Student: The target is a bacterial NifB/NifX family molybdenum-iron cluster-binding protein: MTAIPVKTDKEESAVAPLFGKAKWFALIDDEGAISFWHNELKSGREVVNHFQAVGITRVVFQDMGGNPFMLLSRAGIGCYYSGEGRVLLKDAVARLQKDELIEVTQQNMAEYVERSQRHSKGDHHEGHEHHDHGHHH

The starting minibinder is: SYLAYIRGQNFTRSELRREIRGTREFIRKVIEAIRSYIRKLRAGGLSGSERKRVIRALKFLRRFLKELRENLRELIRQYRRA

The two are predicted to dock like this:
Amino acid sequence: MTAIPVKTDKEESAVAPLFGKAKWFALIDDEGAISFWHNELKSGREVVNHFQAVGITRVVFQDMGGNPFMLLSRAGIGCYYSGEGRVLLKDAVARLQKDELIEVTQQNMAEYVERSQRHSKGDHHEGHEHHDHGHHH
Amino acid sequence: SYLAYIRGQNFTRSELRREIRGTREFIRKVIEAIRSYIRKLRAGGLSGSERKRVIRALKFLRRFLKELRENLRELIRQYRRA
């Protein structure tokens, strides 16, 4: 099963920009059937534990923090890069099924993990507890 | 932050051993990635833009390694007191 962070609980939704901020996950089974999970958990560790419990083996993401990536990697969950900009859920699913997405591993994580922080200077502000920049107090 | 999460947890001794082992293993992989990027710089032949990209990757990996070592230190501290 595959988990994809999404902006809304609709099939017309887009991939959420930040894995760690997503309120919704699309869960896709091996036949391509889509369901939606409302993430009410308080930590990335709890989210990864839930993914293991329901049999998630792959995640598609646009951006994520280093610690979520570490936890997914340690759990044996494959991480796949969605691409930049607005990516529709349908397009992410189709490309994953065609093996067209880049797998993100320890060898290439420096290109994809915390990507927006390396490519943008204007969004980094400290002290907002709900963003990936909140990985420090 | 993940460090704040670790500090707020009531891990068992068994859970701490697992977390310590997993964090050490991941640190080893990050160090291997750092070494790979350093070898690319030392080998030469990079364009100016390629060199900048490698330097940015190294800055990220070193910052991430520092965070991981901080996490590991806290896990070991908790283990010694468990």

All structures and binding effects here are inferred by computation, and none is observed in an experiment.

The first round swaps binder Tyr2 to Trp, Phe26 to Asp, Phe60 to Gly and Phe64 to Asn. What happens?

Tutor: The set is predicted to destabilize the complex greatly, so the starting design remains the template, the best so far on which each round builds. Tyr2 lies against target Asn67, Met70 and Leu71, while the phenylalanines cover a patch including target Phe69, Met70, Met109 and Val113. Losing those rings probably removes much nonpolar burial, but the variant has no reliable placement and no swap can be singled out.

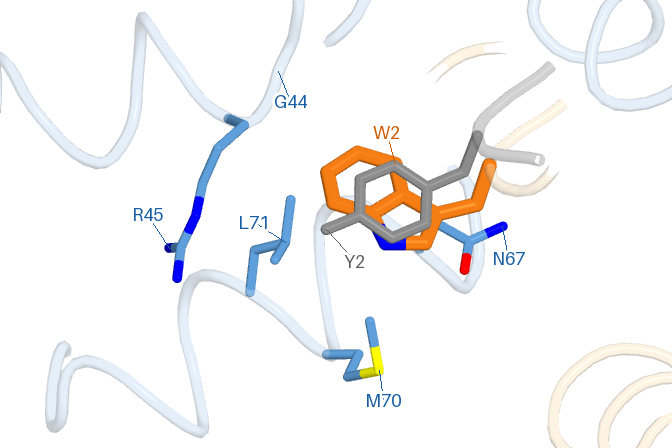
Binder Tyr2 to Trp, overlaid on the earlier pose near target Asn67, Met70 and Leu71, with the old side chain gray, the new one orange and target residues blue. Dashes in these pictures mark polar contacts in a single prediction; the text goes by what most predictions agree on, which may be fewer bonds.

Student: What about Arg7 to Gln, Phe60 to Glu, Arg63 to Thr and Phe64 to Leu?

Tutor: Strong destabilization is predicted, again without a dependable pose. In the template, Arg7 makes no steady contact, Arg63 forms a salt bridge with target Glu114, and Phe60 rests on that same glutamate. Removing the positive partner and adding an acid nearby could plausibly cause repulsion.

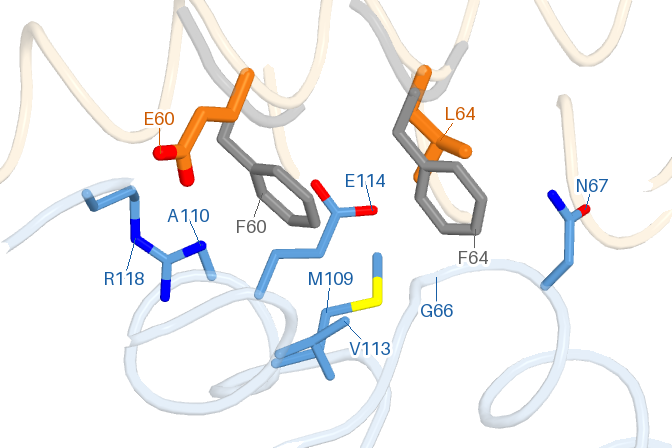
Binder Phe64 to Leu and Phe60 to Glu, overlaid on the earlier pose near target Gly66, Val113 and Glu114.

Student: And Phe64 to Leu alone?

Tutor: That is enough for a large predicted destabilization. Phe64, on the binder's third helix, sits against target Gly66 and Met109. Leucine only grazes Gly66, and binder Tyr37 loses its hydrogen bond to target Glu111. Glycine leaves its backbone exposed, so a broad, flat ring may cover it better than a branched chain.

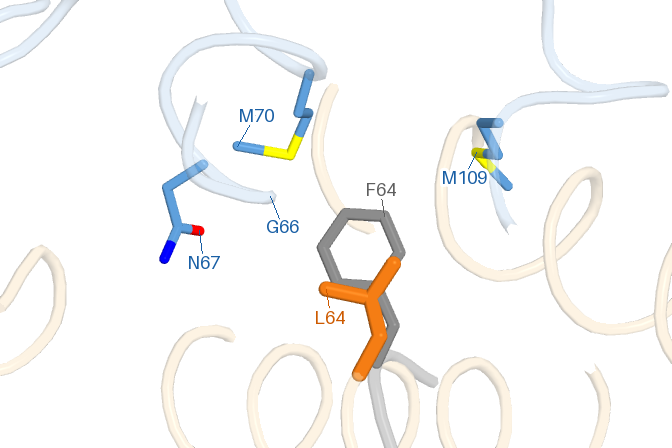
Binder Phe64 to Leu beside target Gly66 and Met109.

Student: What does Phe26 to Trp do?

Tutor: It is predicted to stabilize the complex, and Trp26 enters the template. From the second helix, phenylalanine touches target Phe69, Met70 and Gln106. Tryptophan keeps the first two and reaches Ser73, Arg74 and Met109, so its larger ring seems to fill this site more fully. Binder Lys29 also gains a hydrogen bond to target Gln106, while binder Phe64 trades target Met109 for Asn67.

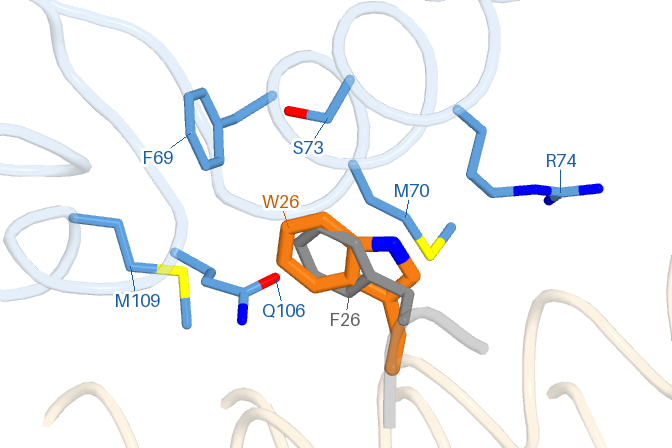
Binder Phe26 to Trp among target Phe69, Met70, Ser73, Arg74 and Met109.

Student: Next come Ser1 to Phe, Tyr2 to Leu, Ala57 to Arg and Lys59 to Ala.

Tutor: Together they are predicted to destabilize the complex severely. Phe1 reaches target Asn67, but Leu2 keeps only that residue from the tyrosine's contacts. Arg57 hydrogen-bonds to the target backbone at Ala110, Glu111 and Glu114, yet approaches the positive Arg115. Position 59 stays out of contact. Lost packing or repulsion may outweigh the new bonds.

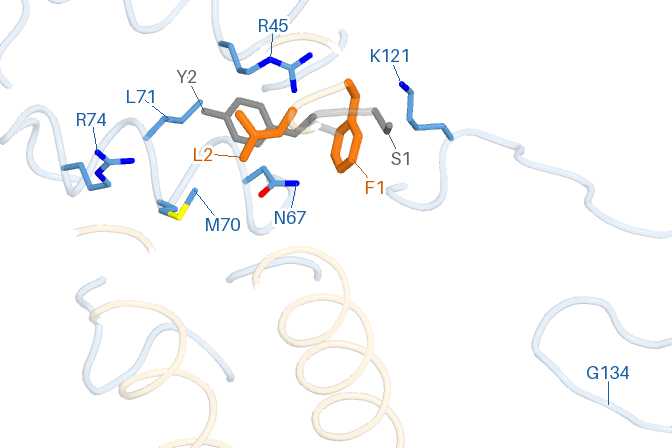
Binder Tyr2 to Leu and Ser1 to Phe near target Asn67, Met70 and Leu71.

Student: How do Tyr2 to Trp, Tyr5 to Phe, Lys59 to Arg and Phe64 to Glu fare?

Tutor: The prediction is a much less stable complex, with a shifted pose. Trp2 still meets target Asn67 and Leu71, Phe5 keeps target Arg45 but loses Ser43, and Arg59 has no steady partner. Glu64 replaces ring packing with a negative charge near target Glu114. It is my main suspect, since even leucine does poorly there, but it isn't isolated.

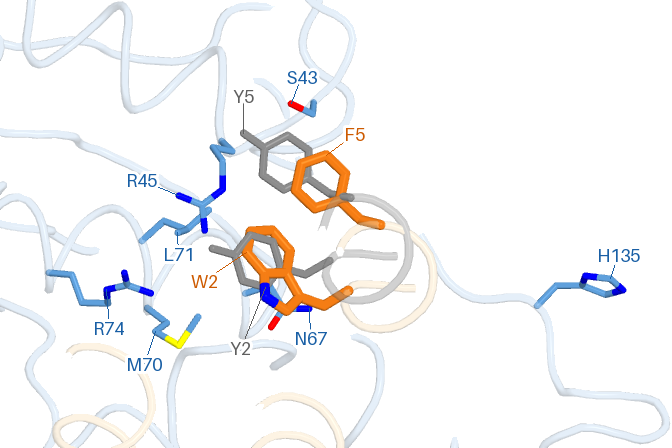
Binder Tyr2 to Trp and Tyr5 to Phe near target Ser43, Arg45, Asn67 and Leu71.

Student: Suppose Trp26 goes back to Phe, along with Gln78 to Arg?

Tutor: The pair is predicted to destabilize the complex. The smaller ring gives up target Ser73 and Arg74, and binder Lys29 loses its bond to target Gln106. Neither residue at 78 steadily touches the target, so the ring is the likelier cause, in keeping with the earlier forward swap.

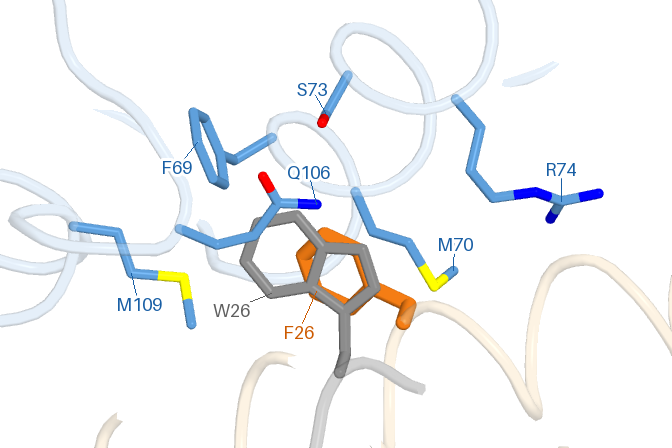
Binder Trp26 to Phe near target Phe69, Met70, Ser73 and Arg74.

Student: What of Tyr5 to Trp, Lys29 to Leu, Phe60 to Met and Asn71 to Arg?

Tutor: They are predicted to destabilize the complex sharply. The binder moves, and Trp5 leaves target Ser43 and Arg45 for a site including Phe19, Gly20 and Pro68. Leu29 loses target Gln106, and Met60 keeps target Ala110 and Val113 but drops Gly66 and Glu114. Arg71 bonds to target Asn67 but nears the like-charged Arg74. Any of these could contribute.

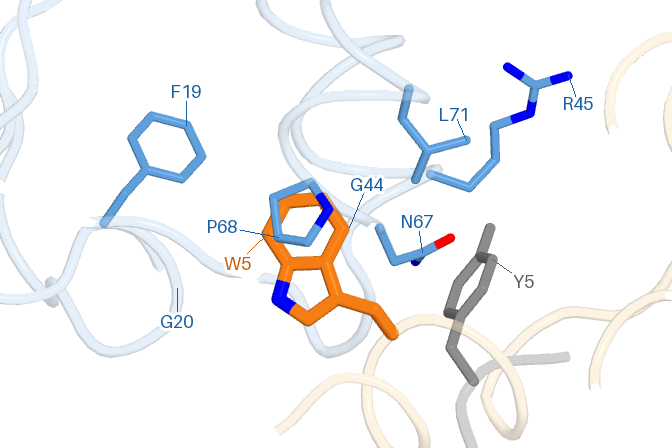
Binder Tyr5 to Trp near target Phe19, Gly20 and Pro68, with the old binder overlaid on the new pose.

Student: Does Arg18 to Val matter?

Tutor: Predicted stability is essentially unchanged, and the template keeps Arg18. Either side chain just brushes target Arg74, so there seems little to gain or lose.

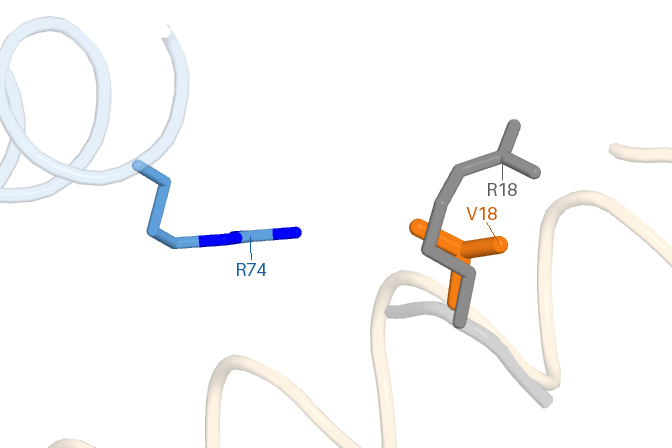
Binder Arg18 to Val near target Arg74.

Student: And Ser1 to Lys?

Tutor: It is predicted to leave stability about level, so Ser1 stays. At the binder's tip, serine skims target His135 and His136, and lysine finds no lasting partner.

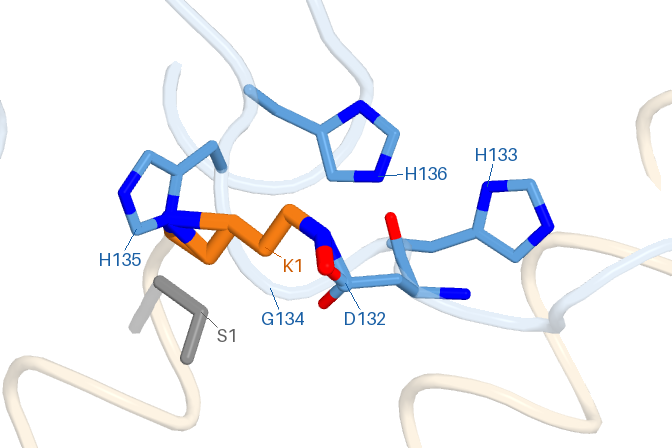
Binder Ser1 to Lys near target His135 and His136.

Student: What about Glu67 to Gln?

Tutor: The complex is predicted to be about as stable, and the swap is not kept. Binder Glu67 hydrogen-bonds to target Asn67, whereas glutamine only brushes Asn67 and Glu114. Perhaps shedding a negative charge near Glu114 offsets the lost bond.

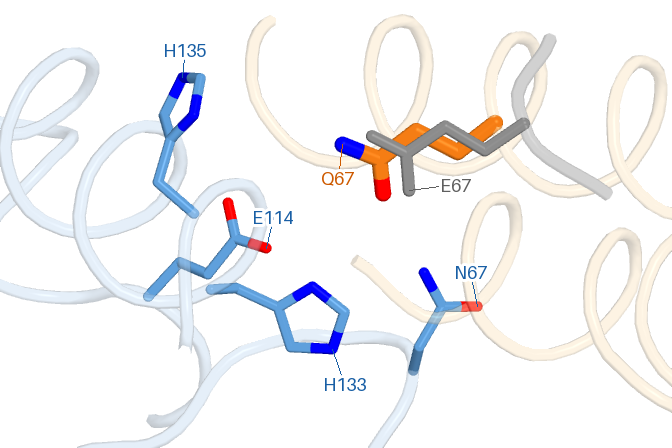
Binder Glu67 to Gln near target Asn67 and Glu114.

Student: How does Trp26 to Asn turn out?

Tutor: It is predicted to destabilize the complex greatly. The pose shifts, and asparagine keeps target Met70 and Arg74 but loses Phe69, Ser73 and Met109. It hydrogen-bonds to target Gln106, while binder Lys29 stops doing so. A small polar group apparently cannot replace the ring's burial: the predicted order here is tryptophan, phenylalanine, then asparagine.

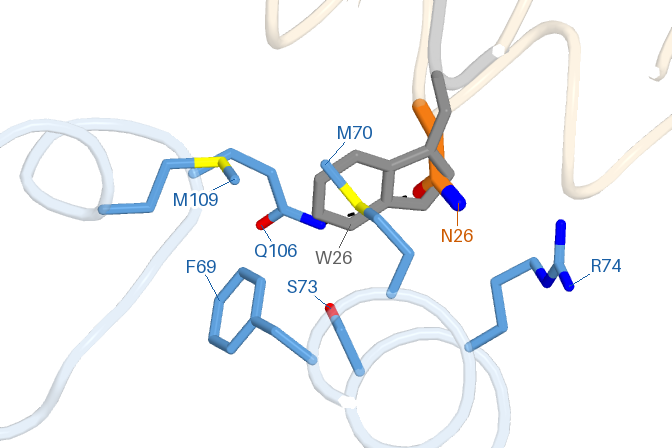
Binder Trp26 to Asn near target Phe69, Met70, Arg74 and Gln106.

Student: And Arg18 to Tyr?

Tutor: No appreciable change in stability is predicted, so the template stands. Like arginine and valine, tyrosine scarcely reaches target Arg74, which suggests a tolerant position at the interface's edge.

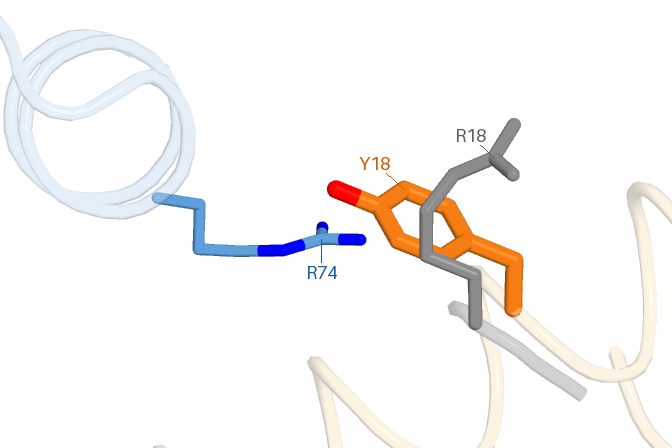
Binder Arg18 to Tyr near target Arg74.

Student: What happens with Gly22 to Ala and Ala33 to Asn?

Tutor: The pair is predicted to stabilize the complex, and both join the template. Ala22 settles against target Arg74, which glycine hardly reaches, and alanine generally favors a helix. Ala33 has no steady contact, but Asn33 hydrogen-bonds to target Gln106, including its backbone, as binder Lys29 loses its side-chain bond there. An amide suits this loop because it both donates and accepts hydrogen bonds. Either swap could supply the gain.

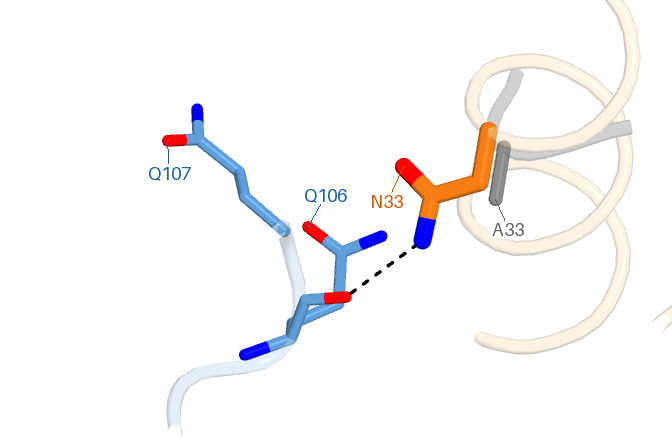
Binder Ala33 to Asn beside target Gln106 and Gln107.

Student: Now Lys29 to Ile, Arg53 to Glu, Glu67 to Gln and Asn71 to Gln?

Tutor: This combination is predicted to stabilize the complex, and all four are carried forward. Ile29 still leans on target Gln106, without a hydrogen bond, and Gln71 preserves the bond to target Asn67. Glu53 forfeits a salt bridge to target Glu111. Gln67 gives up its bond to target Asn67 but removes a like charge near Glu114, though that swap was neutral alone. With mostly losses on view, the contacts don't explain the gain.

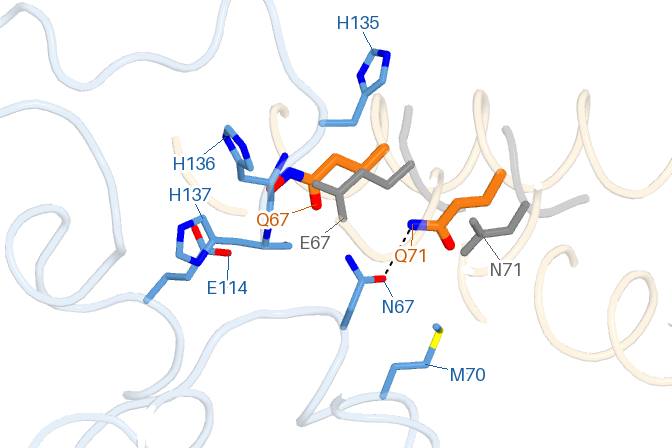
Binder Glu67 to Gln and Asn71 to Gln near target Asn67, Met70 and Glu114.

Student: What does Tyr37 to Arg do?

Tutor: Stability is predicted to hold roughly steady, so Tyr37 remains. Tyrosine lies on target Ala110 and hydrogen-bonds to Glu111. Arginine instead forms a salt bridge with Glu111 and bonds to the target Gln107 backbone, while binder Glu53 pairs with target Arg115. Exposed charge pairs compete with water, so they may merely offset the lost packing.

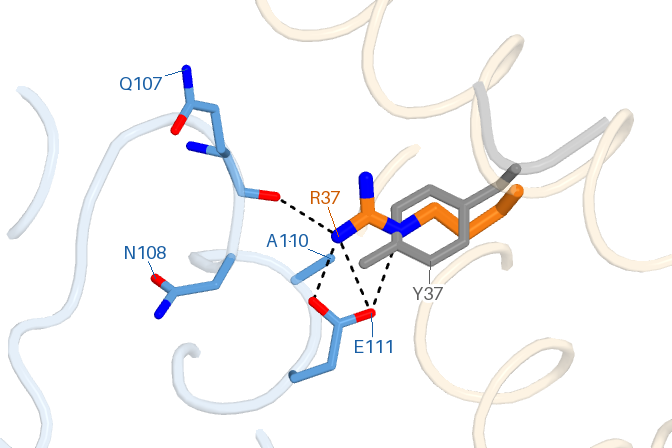
Binder Tyr37 to Arg near target Gln107, Ala110 and Glu111.

Student: Which design is best overall?

Tutor: The one carrying Ala22, Trp26, Ile29, Asn33, Glu53, Gln67 and Gln71, confidently modelled and predicted to form a far more stable complex than the start: SYLAYIRGQNFTRSELRREIRATREWIRIVIENIRSYIRKLRAGGLSGSERKEVIRALKFLRRFLKQLREQLRELIRQYRRA

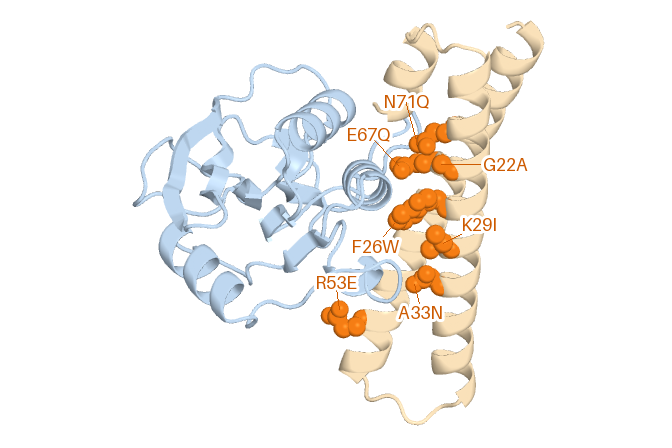
The whole final complex, with the target pale blue, the binder pale orange and side chains that differ from the start as orange spheres.

Student: So what does this target want from a binder?

Tutor: The predictions favor an aromatic core. The clearest preferences are tryptophan at binder position 26, against target Phe69, Met70 and Met109, and phenylalanine at 64, over target Gly66, Asn67 and Met70. Phe60 covers target Ala110 and Val113, and Tyr2 and Tyr5 lie by target Leu71 and Arg45, though these three were changed only in groups.

Around that core, the favored design has Ala22 against target Arg74 and amides at 33 and 71 for target Gln106 and Asn67. It retains salt bridges from binder Glu19 to target Arg45 and Arg74, and from binder Arg63 to target Glu114. Positions 1, 18, 37 and 67 tolerate the single swaps tried.

The predictions argue against shrinking the core rings or making them polar and, less firmly, against putting acids at 60 or 64 near target Glu114, or arginines at 57 or 71 near the target's own. Extra hydrogen bonds do not appear to repay lost aromatic packing.